# Editing a minibinder against an anti-anti-sigma factor

The target was an anti-anti-sigma factor from *Amycolatopsis*, or possibly one domain of it.

Target sequence: MDTSSNHVTVTKRLTVAVTVTATGHAVVTVAGELDAATTARFADCLGGTLHPSCGAVVVDLSGVTFCAAAGLRALLNFTGEARVRGVPVAVVADHTAVTRPVQVLQLTQALSLHERLPDALAWLAVPPCPAGSGPHRPAS

Starting binder sequence: SLFDRLMSRFEKKFSKKYGEEGQAVFDVVLQLAVDDPNMSDEEIIKKIEKRLRKRGLDPEKFKDSALDFYHELRELL

The two are predicted to dock like this:
């Protein structure tokens, strides 16, 4: 009988990093697992990007290997709040842990989903046209 | 939205019955219902057990209610 284990609750780590691009957009880079234990930190980081001078946000989920329903809710709540403020949001995800539930739960219209970070940045790089030039970014 | 209604309805149901462990069971079952829509009950139970163990949850405590929940979700999806 050789049980040497202590009772250890292993919480999967989540890394959230916020950087600002040369064009002034916030990029929120997420790696690890979004679950009930980690989602509050994710939501707090997202909320922190929406200060008055924020131009646009990229939420890069390409490092996410598990995304619980709470993570999707936090993302949707953030995109709704950003929309109210006129802040465009692009989401990067290419792992089925994120892309599959987005598709099946019919969330693709709520999220501007891109496979790669450069695609998201290119989408956001289309500026609004100066006055008198008409719309530059097409209506979705 | 459909997502908001599903989340609110089932989170309240499982949180009231199972507390914080209920949220984890809900998350496991939702992901499985999304990923694997055409499985026998035997296959569903095996995958539920595997995923519950990975999260440190007792499969014997939750597997039957998780299976019932999987089918309830599949009827809505």
């Amino acid at each position: 009988m050789d049980t040497s284990s202590n009772h250890v609750t292993v919480t999967k780590r989540l890394t959230v990093a916020v950087t600002v691009t040369a064009t002034g957009h916030a990029v929120v880079t997420v790696a690890g697992e979004l679950d009930a234990a980690t989602t509050a930190r994710f939501a707090d980081c997202l909320g922190g990007t929406l200060h008055p001078s924020c131009g646009a946000v990229v939420v890069d989920l390409s490092g996410v290997t598990f995304c619980a329903a709470a993570g999707l809710r936090a993302l949707l709540n953030f995109t709704g709040e950003a929309r109210v403020r006129g802040v465009p949001v692009a989401v990067v995800a290419d792992h089925t842990a994120v892309t599959r539930p987005v598709q099946v739960l019919q969330l693709t219209q709520a999220l501007s989903l891109h496979e790669r970070l450069p695609d998201a940045l290119a989408w956001l790089a289309v500026p609004p046209c100066p006055a008198g030039s008409g719309p530059h970014r097409p209506a979705s | 939205s459909l997502f908001d209604r599903l989340m609110s309805r089932f989170e309240k149901k499982f949180s009231k019955k199972y507390g914080e462990e209920g949220q984890a069971v809900f998350d496991v079952v939702l992901q499985l219902a999304v990923d694997d829509p055409n499985m026998s009950d035997e296959e569903i139970i095996k995958k539920i057990e595997k995923r519950l163990r990975k999260r440190g949850l007792d499969p014997e405590k939750f597997k039957d209610s998780a299976l019932d929940f999987y089918h309830e979700l599949r009827e809505l999806l």

Every structure and effect described here came from comparing computed models, and none was measured.

## 1. Met7Asp + Val34Phe

With Met7Asp + Val34Phe swapped in, the binder ended up weaker in prediction. The edits put a charge in its first helix and an aromatic ring in its second. Neither the starting design nor the mutant could be placed reliably on the target, so contacts could not explain the loss. The starting design remained the running best.

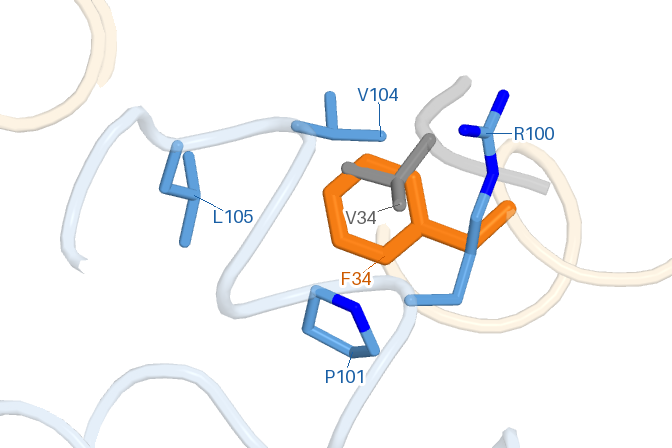
Val34Phe with target Arg100, Pro101, Val104 and Leu105, showing the old side chain in gray, the new one in orange and the target's residues in blue. Only one of the repeated predictions is pictured each time, with dashes for its possible hydrogen bonds; the text follows the consensus of the predictions, so the two can differ.

## 2. Val34Phe

The Val34Phe mutant, modelled with the target, was seemingly a weaker binder. Its placement was also uncertain, and the larger hydrophobic side chain alone did not establish an interface.

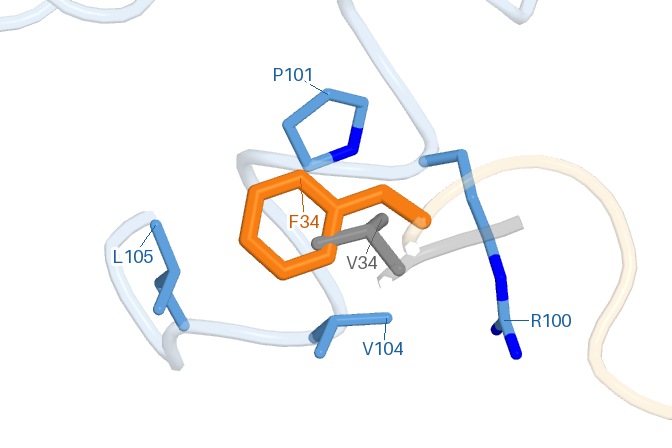
Val34Phe with target Arg100, Pro101, Val104 and Leu105.

## 3. Phe26Tyr + Arg55Trp

The Phe26Tyr + Arg55Trp edits compromised predicted affinity. One added a hydroxyl in the binder's second helix, and the other traded a positive charge in the third for a bulky ring. With no dependable binding geometry, neither could be singled out.

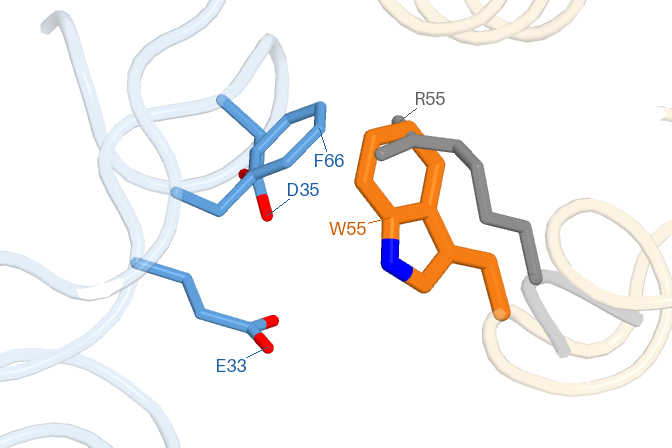
Arg55Trp with target Glu33, Asp35 and Phe66.

## 4. Ser8Gly + Leu30Tyr

Incorporating Ser8Gly + Leu30Tyr left predicted affinity about the same. Glycine tends to loosen a helix, while tyrosine offers a broad surface with a polar tip. The mutant still had no well-defined position on the target and was set aside.

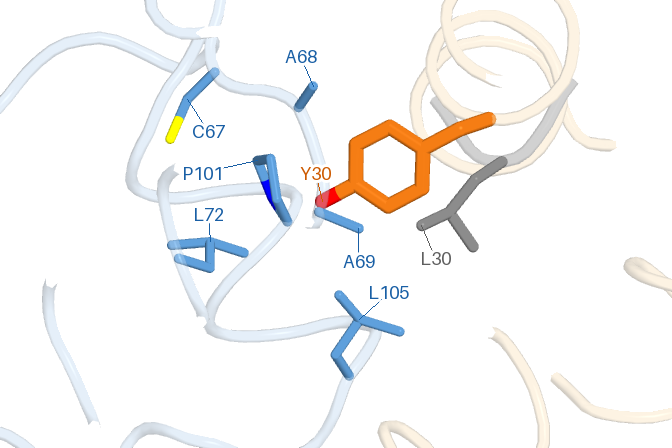
Leu30Tyr with target Ala68, Ala69, Leu72, Pro101 and Leu105.

## 5. Phe3Val + Leu6His

Swapping in Phe3Val + Leu6His gave a binder predicted to be weaker. Both edits reduced the hydrophobic surface of the first helix, which may have mattered, although the model was too uncertain to show it.

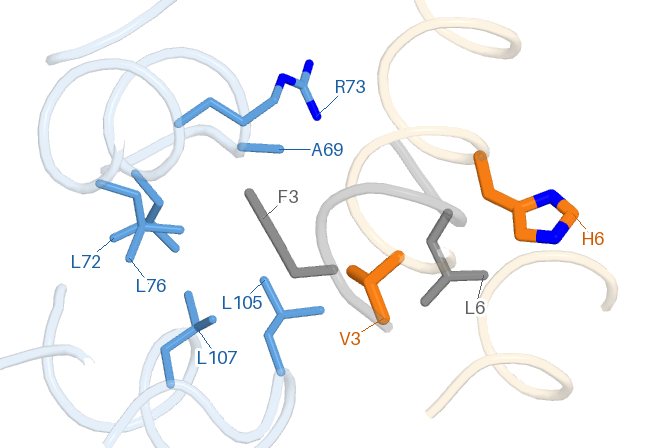
Phe3Val + Leu6His with target Leu72, Arg73, Leu76, Leu105 and Leu107.

## 6. Leu30Ile

The Leu30Ile mutant appeared to bind more weakly in the model. Isoleucine matches leucine in size, but branches nearer the backbone and suits a helix less well. No reliable contacts were available to test that explanation.

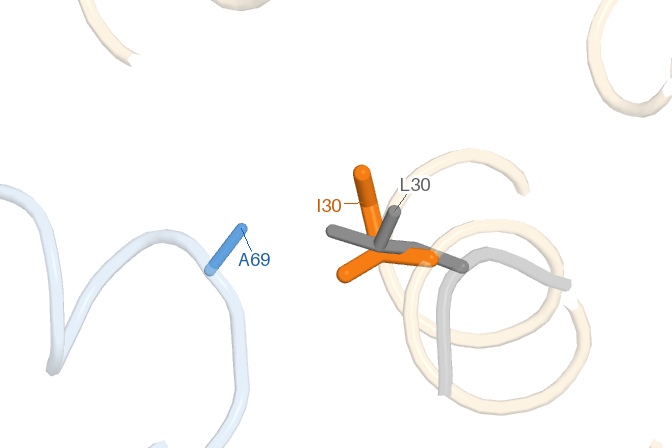
Leu30Ile with target Ala69.

## 7. Met7Gln + Asp27Leu

The Met7Gln + Asp27Leu edits lowered computed affinity. They made the binder's first helix more polar and its second more hydrophobic. The binding mode remained unresolved, and the starting design was still the running best.

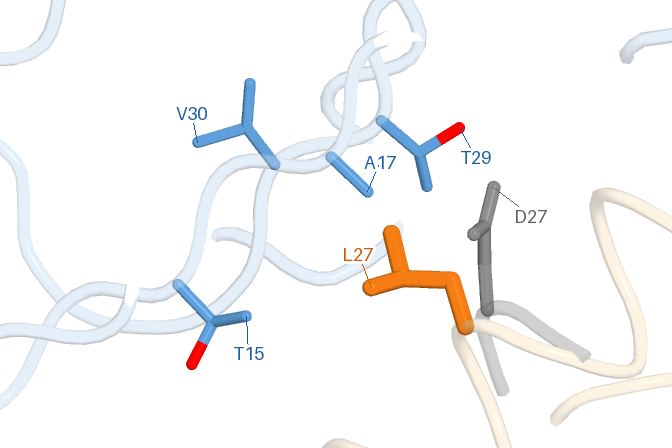
Asp27Leu with target Thr15, Ala17, Thr29 and Val30, with the old binder laid onto the new pose.

## 8. Leu6Met + Leu30Phe

Incorporating Leu6Met + Leu30Phe boosted predicted affinity, and this mutant became the running best. The binder now took up a well-defined position. Its Phe30, in the second helix, lay against target Ala68, Ala69, Pro101 and Leu105, while its Met6 reached the same leucine from the first helix.

Small alanines leave room for a flat ring, so phenylalanine plausibly covered this nonpolar patch better than leucine or isoleucine could. Tyrosine's hydroxyl may have been unwelcome there. However, both aromatic residues had arrived with a second edit, so the gain could not be assigned to Phe30 alone.

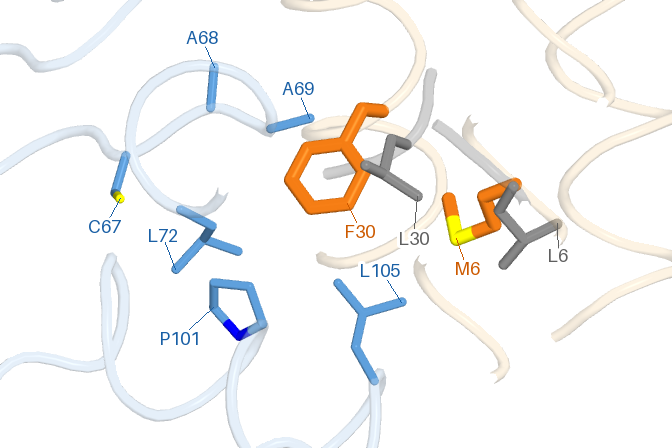
Leu6Met + Leu30Phe with target Ala68, Ala69, Leu72, Pro101 and Leu105.

## 9. Val34Phe

With Val34Phe swapped into the new running best, the binder ended up far stronger in prediction, and the edit was kept. Binder Val34 had touched target Arg100 and Pro101 and formed a backbone hydrogen bond with the arginine. Phenylalanine preserved these interactions and extended to Val104 and Leu105, covering more of the target's hydrophobic helix.

Binder Gln31 also gained hydrogen bonds to the target backbone at Cys67 and Ala97, while binder Met6 and Leu77 lost contact with Leu105 and Val104, respectively. The same edit had been unfavorable in mutant 2. The ring probably helped only once Met6 and Phe30 were present and the binder was seated at this site.

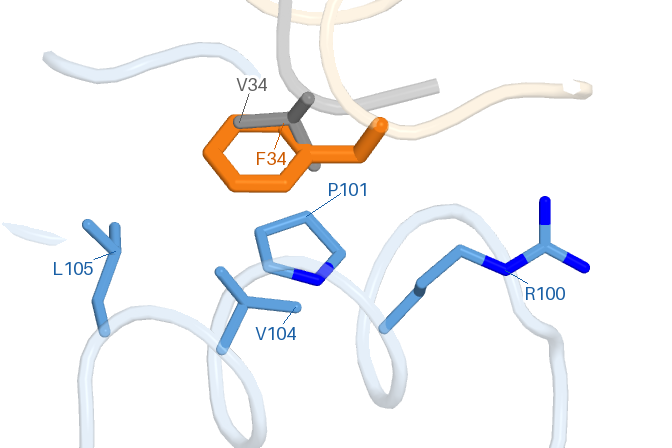
Val34Phe with target Arg100, Pro101, Val104 and Leu105.

## 10. Gln31Asp + Phe34Ile

The Gln31Asp + Phe34Ile mutant, modelled in the complex, was seemingly a far weaker binder. Binder Asp31 still touched target Phe66, but lost glutamine's contacts and hydrogen bonds with Cys67 and Ala97. Ile34 met the same target residues as phenylalanine, without the backbone hydrogen bond to Arg100. Binder Arg55 also lost its salt bridge to target Glu33 and its contact with Phe66.

A negative charge beside a largely nonpolar loop may have been costly, as may the loss of the ring at position 34. The two effects were not separated.

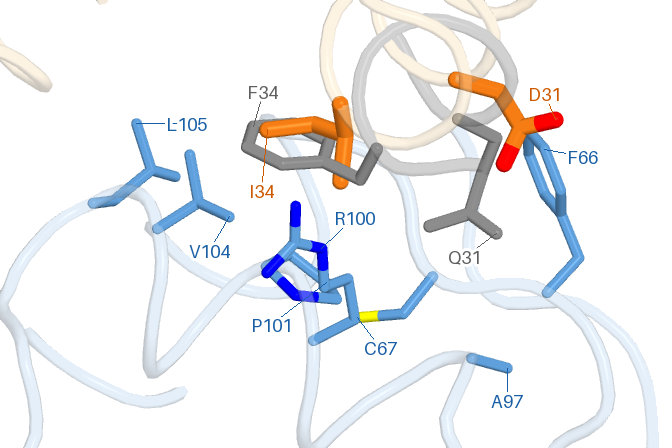
Gln31Asp + Phe34Ile with target Phe66, Cys67, Ala97, Arg100, Val104 and Leu105.

## 11. Leu2Trp + Asp27Glu

The Leu2Trp + Asp27Glu edits severely compromised predicted affinity. Binder Trp2 touched target Leu105, as leucine had. Glu27 kept aspartate's hydrogen bond to the backbone of target Ala36 and its unfavorable closeness to target Asp35, but exchanged contact with Phe66 for contact with Ala36.

Binder Phe30 lost its hold on target Pro101 and Leu105. Either larger side chain could have displaced it, and a new salt bridge from binder Glu11 to target Arg73 evidently did not compensate.

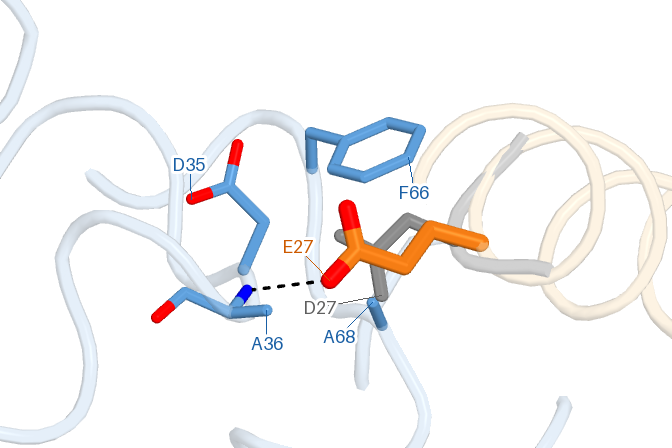
Asp27Glu with target Asp35, Ala36, Phe66 and Ala68.

## 12. Glu20Lys + Phe26Tyr

Incorporating Glu20Lys + Phe26Tyr made little difference to predicted affinity, and neither edit was retained. Binder position 20 had no lasting contact with the target with either charge. Tyr26 rested against target Ala69 just as phenylalanine had, suggesting that there was room for the hydroxyl. Binder Phe3 lost contact with target Leu72 at no apparent net cost.

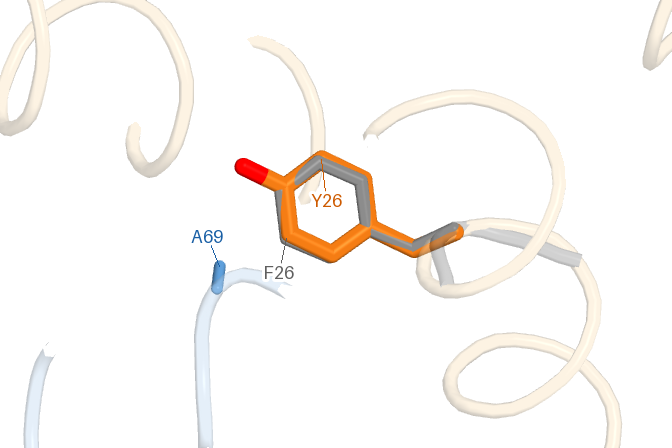
Phe26Tyr with target Ala69.

## 13. Asp27Gln + Gln31Glu

Swapping in Asp27Gln + Gln31Glu left the binder far weaker in prediction. It could no longer be placed reliably. In the running best, binder Asp27 and Gln31 had both hydrogen-bonded to the target backbone, the former at Ala36 and the latter at Cys67 and Ala97.

Glutamate cannot donate hydrogen bonds as glutamine does, and, like aspartate in mutant 10, it brought a negative charge to position 31. Lengthening residue 27 may also have hurt. Any relief from repulsion by target Asp35 was not enough to rescue the pair.

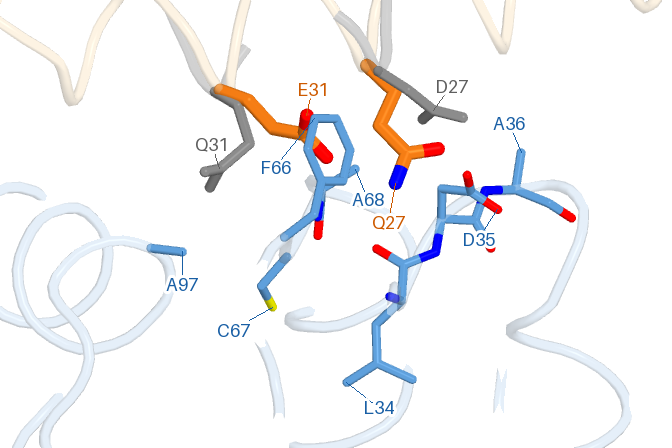
Asp27Gln + Gln31Glu with target Asp35, Ala36, Phe66, Cys67 and Ala97, with the mutant laid onto the earlier design's pose.

## 14. Met7Asp + Gln31Phe

The Met7Asp + Gln31Phe mutant was seemingly a stronger binder in the model and became the running best. Binder Met7 had only grazed target Ala69 and Arg73, whereas Asp7 formed a salt bridge with the arginine. Phe31 kept the contact with target Phe66 but gave up glutamine's interactions with Cys67 and Ala97. Binder Phe3 additionally reached target Leu107.

Those glutamine hydrogen bonds were therefore dispensable here, which suggested that the acids at position 31 had suffered more from their charge. Asp7 had not rescued mutant 1, perhaps because that binder lacked a settled position beside Arg73. Neither edit was tested alone.

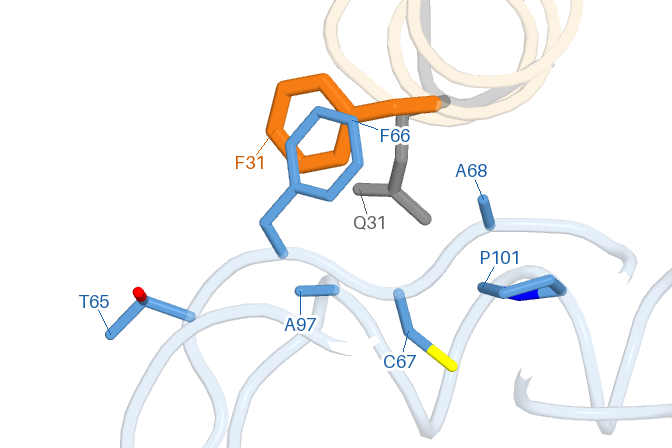
Gln31Phe with target Phe66, Cys67, Ala97 and Pro101.

## 15. Phe26Tyr + Arg51His

The Phe26Tyr + Arg51His edits boosted computed affinity and were carried forward. Binder Tyr26 again preserved the contact with target Ala69. In the binder's third helix, His51 stayed against target Phe66 but lost arginine's salt bridge to Glu33, and binder Asp27 lost contact with Phe66.

These changes did not explain the gain. Tyr26 had appeared in a weaker mutant and an unchanged one, which hinted at a contribution from histidine, but the backgrounds and accompanying edits differed.

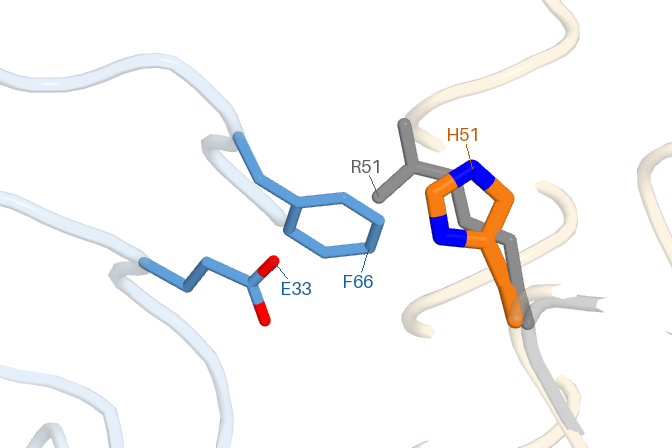
Arg51His with target Glu33 and Phe66.

## 16. Leu2Met + Asp35Asn

Incorporating Leu2Met + Asp35Asn did not appreciably alter predicted affinity, and the running best stood. Binder Met2 took over leucine's contact with target Leu105. Binder Asn35 exchanged a backbone hydrogen bond with target Arg100 for hydrogen bonds to Thr96 and the backbone of Ala97.

Binder Met6, Asp27 and Phe31 also picked up contacts with target Leu105, Phe66 and Ala97, respectively. A more extensive set of contacts thus brought no clear predicted benefit.

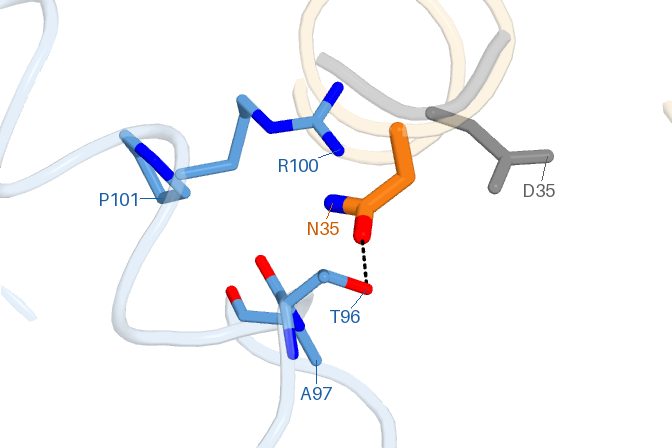
Binder edit Asp35Asn with target Thr96, Ala97, Arg100 and Pro101.

## 17. Ile48Leu + Pro59Ala

With Ile48Leu + Pro59Ala swapped in, the binder was predicted to bind much like the running best, and the edits were not kept. These positions, in its third and fourth helices, made no persistent contact with the target before or after, which probably explained the indifference.

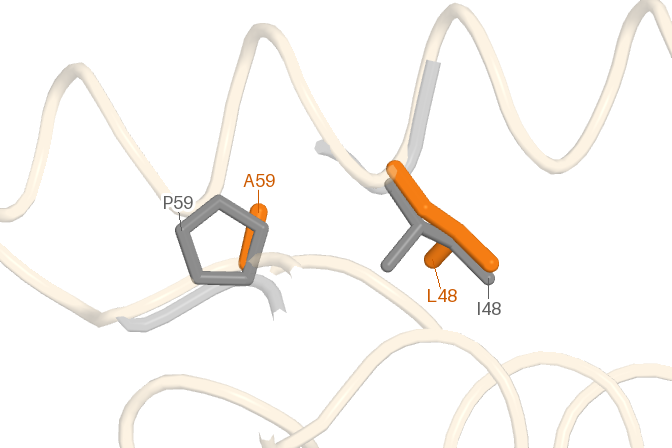
Ile48Leu + Pro59Ala, with no target residue near enough to be drawn.

## The final design and what the target favors

The best design overall was mutant 15, carrying Leu6Met + Met7Asp + Phe26Tyr + Leu30Phe + Gln31Phe + Val34Phe + Arg51His. It had a confidently modelled interface and was predicted to bind far better than the starting design.

Final binder sequence: SLFDRMDSRFEKKFSKKYGEEGQAVYDVVFFLAFDDPNMSDEEIIKKIEKHLRKRGLDPEKFKDSALDFYHELRELL

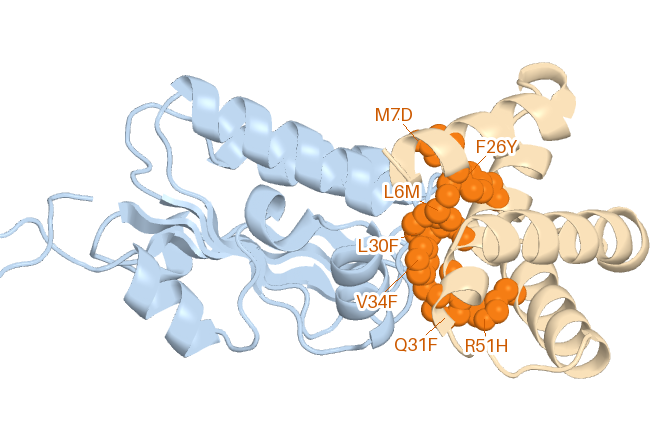
The final complex, with the target in pale blue, the binder in pale orange and the side chains that differ from the start as orange spheres.

The predictions favored aromatic rings over the target's hydrophobic surface. Binder Phe3 covered the stretch around target Leu72, Leu76, Leu105 and Leu107, Phe30 spanned Ala68, Ala69, Leu72, Pro101 and Leu105, and Phe34 lay over Pro101, Val104 and Leu105. Only Phe34 had its benefit isolated, and only once the binder was seated. Nearby, binder position 2 accepted leucine or methionine, position 26 accepted phenylalanine or tyrosine, and Phe31 and His51 met target Phe66.

Around this core, the models favored complementary polar groups. Binder Asp4 and Asp7 paired with target Arg73. Binder Lys54 and Arg55 paired with target Glu33, and Arg55 also with target Asp35. Aspartate remained the preferred residue at binder position 27, where it hydrogen-bonded to the backbone of target Ala36 despite the like charge nearby.

The predictions argued against acids at binder position 31, longer or nonpolar replacements for Asp27, tryptophan at position 2 and smaller side chains at positions 3 and 34, although each of these warnings came from paired edits. Above all, they favored keeping the binder's phenylalanines seated on the hydrophobic patch around target Pro101 and Leu105.